Side-chain replacements in a nanobody directed at a kinesin light chain

The target is a kinesin light chain from an unclassified Pseudogymnoascus, possibly a single domain of it: MANLAATWSQQGRYNKAEQLELQVLDLQKSVLGEKHPDTILAMANLAATYFVQQRYNEAEKLGVDVLSLYQEVLGDKHPDTISAREILMATYKKLGRYDEAKKLESQS

The starting binder is a nanobody of 115 residues: QVQLVESGGALVQPGGSLRLSCAASGFLEDAHRVRWYRQAPGKEREWVAGMLGFGVIASYEDSVKGRFTISRDDARNTVYLQMNSLKPEDTAVYYCNVFSDSEYWGQGTQVTVSS

The site is almost entirely helical. It includes nonpolar side chains, such as L41, F51, V52, I82 and I87, alongside the charged R13, E21, D80 and E86. In the starting binder, E29 and R35 of CDR1 form salt bridges with target R13 and D80, and framework W47 rests on target P79 and I82. CDR2 contributes the hydrophobic L52, F54, V56 and I57, together with the hydrogen-bonding S59. Positions are numbered sequentially along each chain, without an antibody numbering scheme. All structures and outcomes here are computational predictions, untested by experiment.

With L52S/F54L/S59M, the binder is predicted to bind far worse than the starting design. Originally, L52 lies against target I87, F54 covers Y14 and A17, and S59 hydrogen-bonds to S83. The mutant cannot be placed reliably on the target. Shrinking two hydrophobic side chains and removing a hydroxyl could each contribute.

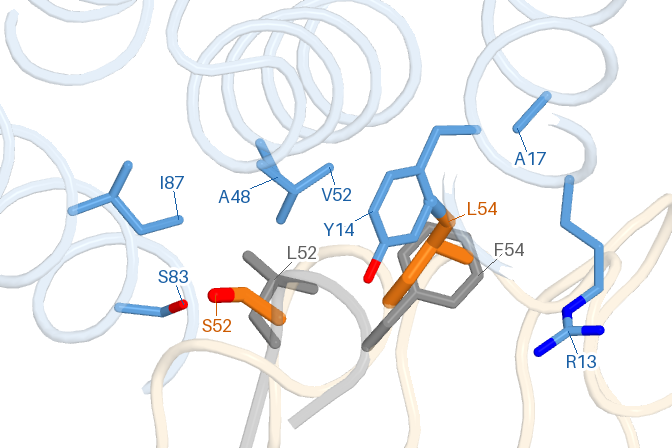
F54L and L52S near target Y14, A17 and I87, with old side chains gray, new ones orange and target residues blue. Only one of the repeated predictions is pictured each time, with dashes for its possible hydrogen bonds; the text follows the consensus of the predictions, so the two can differ.

For the G55A mutant, the predicted result is a gain, and it becomes the running best. G55 has no steady contact, whereas alanine grazes target A48 and V52. Binder F54, I57 and S59 gain packing on R13, A90 and I82 respectively, although hydrogen bonds from H32 to target E21 and from S59 to S83 disappear. The methyl group may settle CDR2 against the helices.

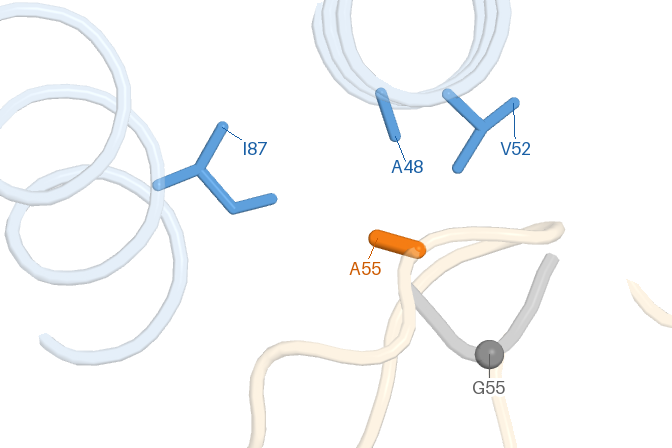
G55A beside target A48, V52 and I87, with the old binder laid onto the new pose.

R33I, in CDR1, is likely to be highly detrimental to binding. In the running best, R33 forms a salt bridge with target D80. Isoleucine cannot supply that charge, and no credible complex emerges.

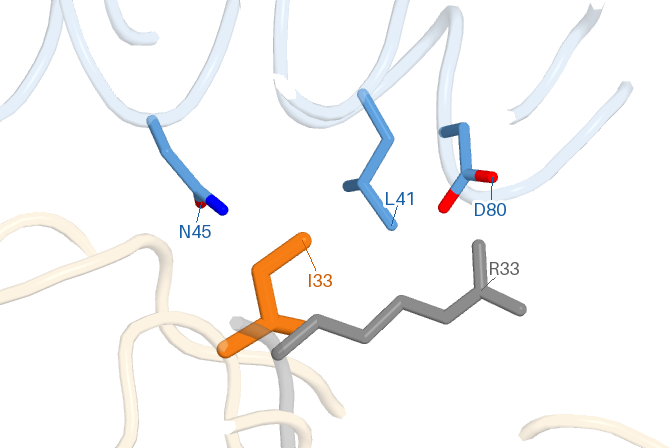
R33I with target L41, N45 and D80.

R33P/A55P sharply lowers predicted affinity. It removes the same salt bridge and puts proline where A55 brushes target A48 and V52. The binding geometry becomes uncertain, and backbone restriction in either loop may compound the loss of charge.

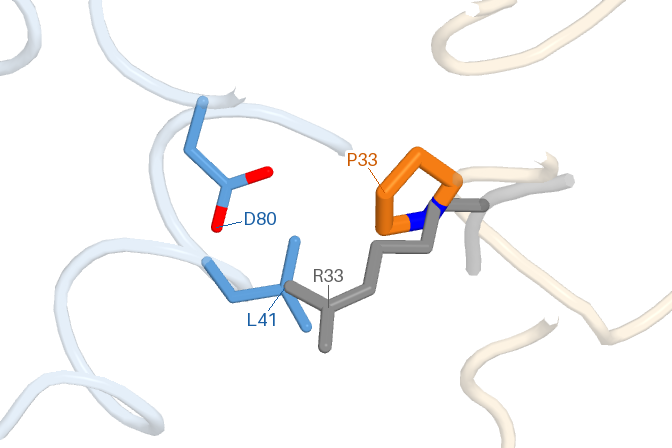
R33P with target L41 and D80.

As for F54W/I57L, the modelled binder ends up binding worse. Tryptophan keeps target A17 and reaches E21, but gives up R13, Y14 and V52. Leucine retains F51 and I87 while exchanging E86 and A90 for A48. Both remain hydrophobic, which suggests that shape matters at one or both positions.

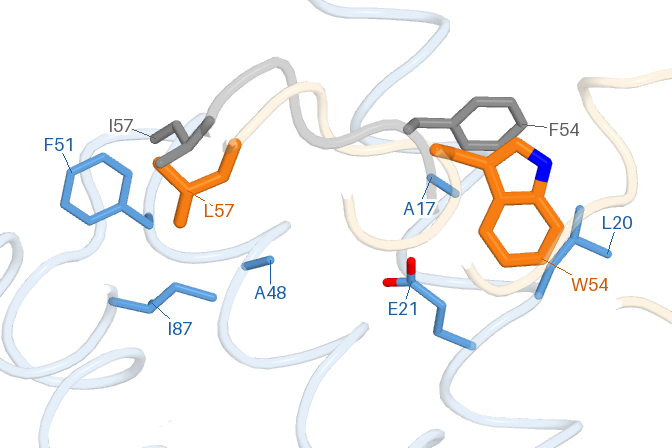
F54W and I57L near target A17, E21, F51 and I87, with the old binder laid onto the new pose.

The A58W mutant shows a large computed loss relative to the running best. A58, in CDR2, only skims target E86, yet tryptophan leaves the complex without a dependable pose. So slight a contact explains little, though the bulky ring may disturb the loop.

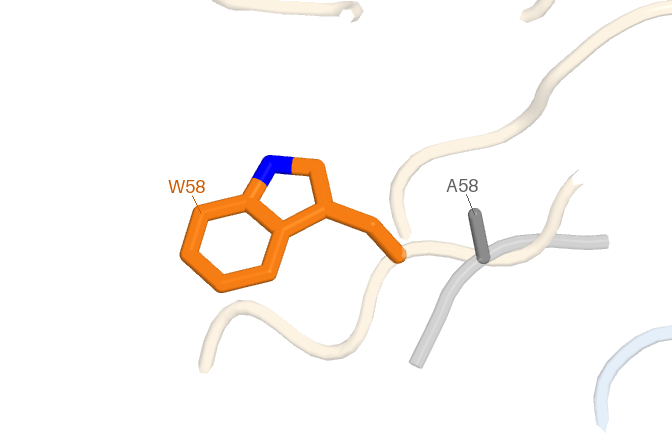
A58W, with no target residue close enough to be drawn.

R33H is expected to be very harmful to binding. Histidine is shorter than arginine and mostly uncharged at neutral pH, so it is probably a poor partner for target D80. No trustworthy pose is found.

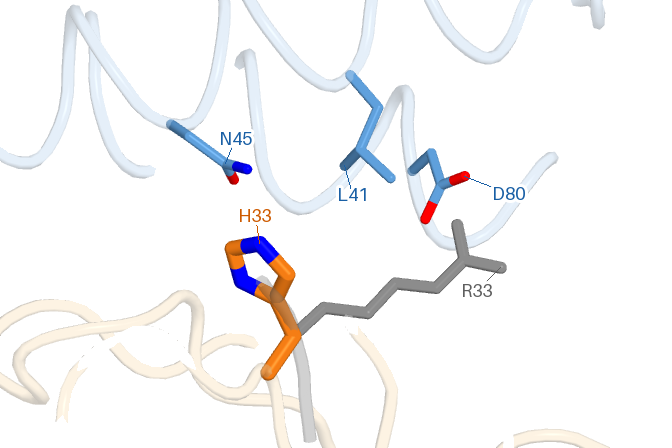
R33H with target L41, N45 and D80.

A58E lowers predicted affinity. Like alanine, glutamate makes only marginal contact with target E86. Repulsion between the two acids is plausible, but the contacts alone do not account for the loss.

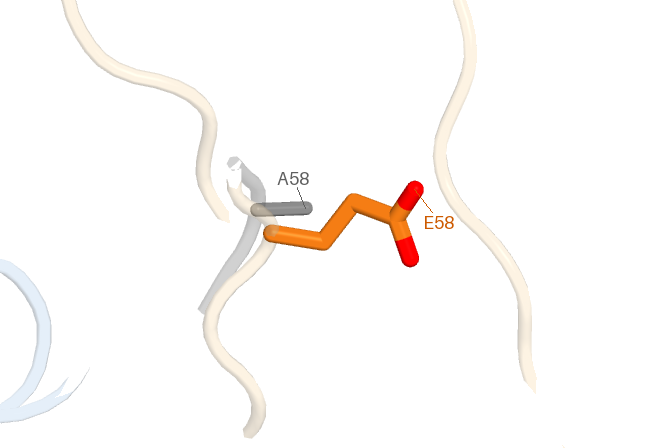
A58E, with no target residue near enough to appear.

With H32Q/L52I/F99Y, the binder is predicted to bind far better, and all three replacements are carried forward. H32 only brushes target N45, whereas Q32 packs against L41 and N45 and makes a backbone hydrogen bond with N45. I52 keeps leucine's contacts with A44 and I87 and adds L41, N45 and S83. In CDR3, Y99 rests on L41 as phenylalanine does. The bridge from binder E29 to R13 and the hydrogen bond from S59 to S83 also return. Closer packing around L41 and N45 is a reasonable explanation, but no single replacement can be credited.

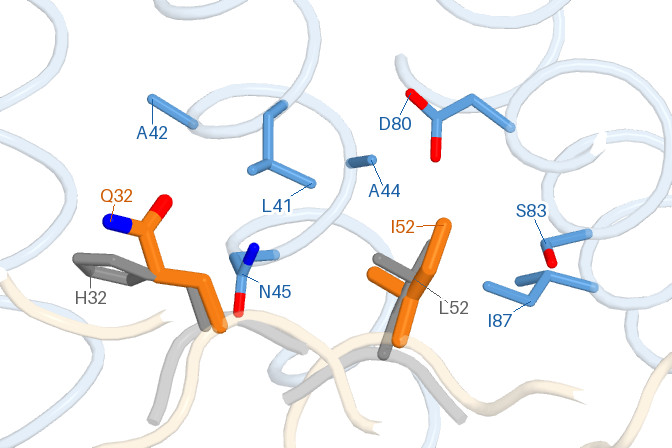
L52I and H32Q among target L41, A44, N45, S83 and I87.

For A55F, the computed result is a loss against the new running best. Alanine by now sits against target A48, while phenylalanine holds no steady contact. The space apparently suits a methyl group better than a ring.

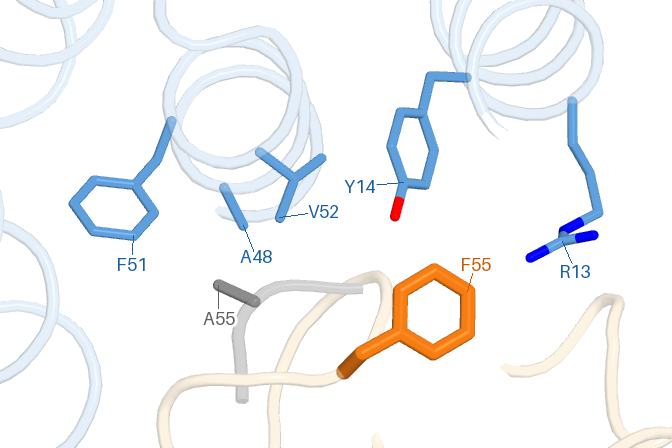
A55F near target Y14, A48, F51 and V52.

R33K is likely to be neutral for binding, and arginine stays. Lysine preserves both the packing on target L41 and the salt bridge with D80. Set beside the isoleucine and histidine mutants, this implies that the position needs a long, positively charged side chain.

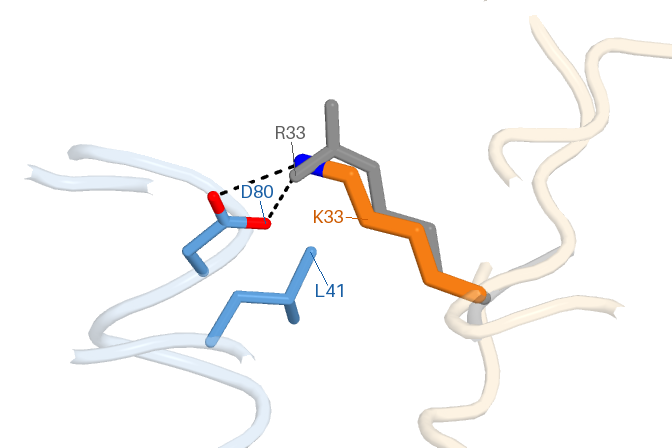
R33K with target L41 and D80.

I52K/F54V/S59F greatly reduces modelled affinity. K52 hydrogen-bonds to target N45 and packs on A48 and I87, but abandons L41, A44 and S83. V54 reaches only Y14 and T49, and F59 lies on S83, E86 and I87 without serine's hydrogen bond. Binder Q32 also leaves L41. The new contacts seem not to compensate for the packing lost.

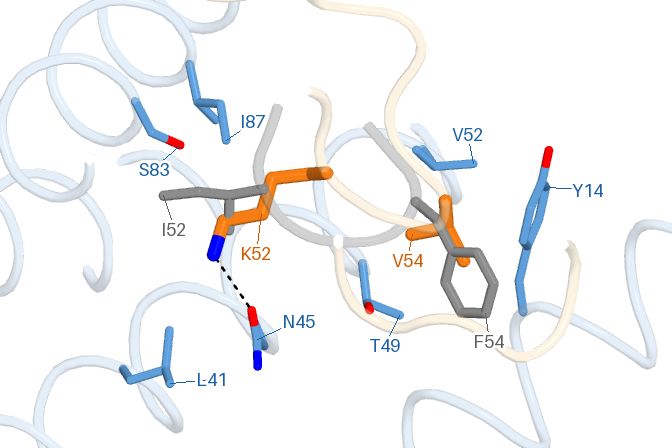
I52K and F54V near target Y14, L41, N45, T49 and I87.

As for E29D/A58M/Y99P, predicted binding ends up far worse. The shorter D29 loses the bridge to target R13, although binder D30 takes it up. M58 merely skims E86, as alanine does, and P99 no longer meets L41. Binder Q32 loses its packing on L41 and its backbone hydrogen bond to N45, so the disruption appears to spread beyond the replaced residues.

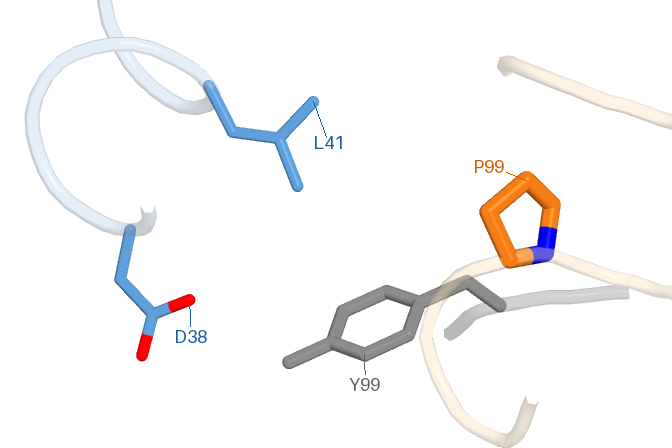
Y99P with target D38 and L41.

The E29S/R33Q mutant gives a large predicted loss relative to the running best. S29 has a backbone hydrogen bond with target R13 in place of a salt bridge, and Q33 only grazes L41, N45 and D80. Binder Q32's backbone bond to N45 also goes. Neutral polar groups seem inadequate substitutes for these two charges taken together.

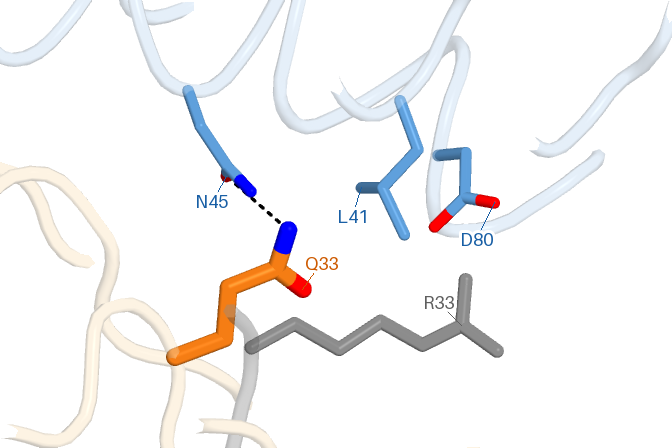
R33Q with target L41, N45 and D80.

A58G/Y99K is likely to be beneficial for binding, and it becomes the running best. G58 remains in marginal contact with target E86, while K99 trades tyrosine's packing on L41 for light contact with D38 and L41. Binder A55 gains packing on I87. Glycine may let CDR2 relax, and lysine may benefit from the nearby acid, but no salt bridge appears and neither effect is isolated.

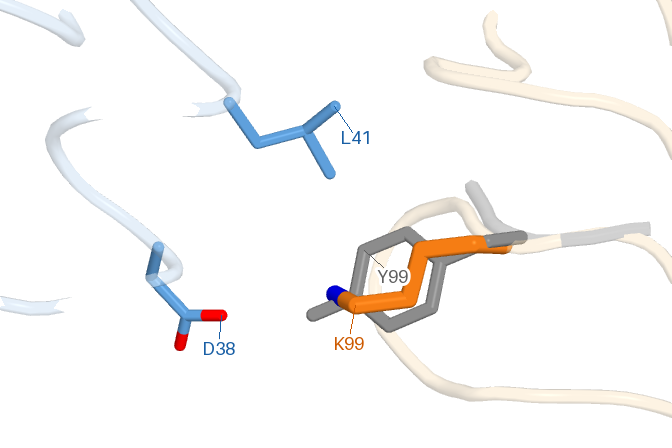
Y99K with target D38 and L41.

A31G/G50A/G58P markedly lowers computed affinity. G31 brushes target E21 as well as the N45 that alanine touches, A50 skims S83 as glycine does, and P58 loses touch with E86. The larger changes lie elsewhere, as binder E29 loses its bridge to R13 and Q32 its packing on L41 and backbone bond to N45. Altered backbone flexibility may displace CDR1.

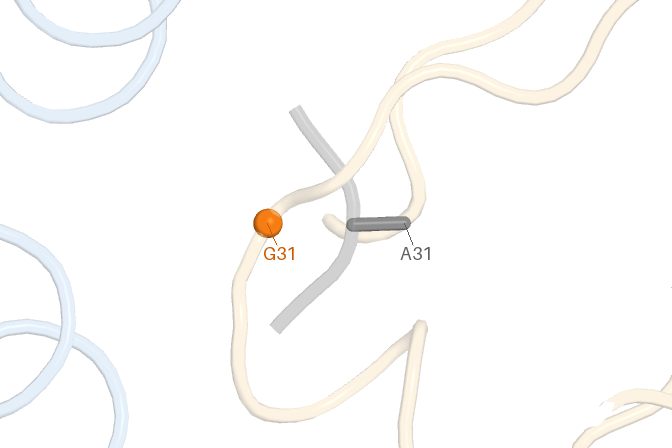
A31G, with the old binder laid onto the new pose and no target residue close enough to be drawn.

The best design overall carries H32Q/L52I/G55A/A58G/F99K and is predicted, with a confidently modelled interface, to bind far better than the start: QVQLVESGGALVQPGGSLRLSCAASGFLEDAQRVRWYRQAPGKEREWVAGMIGFAVIGSYEDSVKGRFTISRDDARNTVYLQMNSLKPEDTAVYYCNVKSDSEYWGQGTQVTVSS

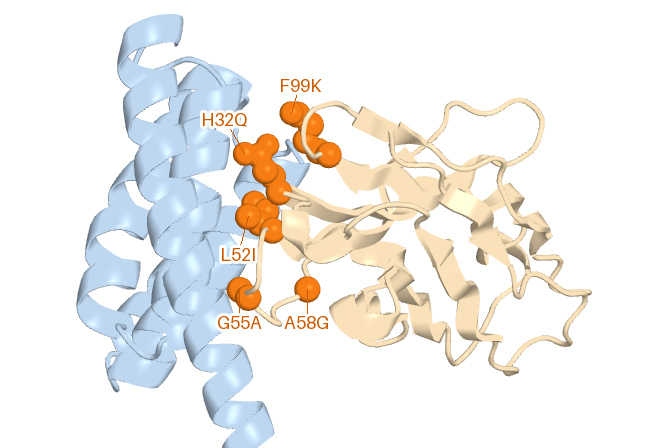
The final complex, with the target pale blue, the binder pale orange and side chains that differ from the start as orange spheres.

The predictions favor a closely fitted hydrophobic CDR2 supported by complementary charges. Binder I52 packs on target A44, N45, S83 and I87, F54 on R13, Y14, A17 and V52, and I57 on F51, E86, I87 and A90. Position 55 suits alanine, and position 58 a minimal side chain. Small, polar S59 hydrogen-bonds to S83, while Q32 fits against L41 and N45. Target D80 calls for arginine or lysine at binder position 33, alongside R35, and target R13 pairs with E29. Lysine is accommodated at position 99, near target D38. The framework adds W47 against target P79 and I82, and salt bridges from K65 to E86 and from D74 to R13, although these were never varied.

The predictions disfavor losing the positive charge at position 33, placing a ring at 55, and putting bulk or an acid at 58. Mutants that introduce proline, shorten E29 or replace F54 also fare worse, though each of those changes occurs only in combination with others.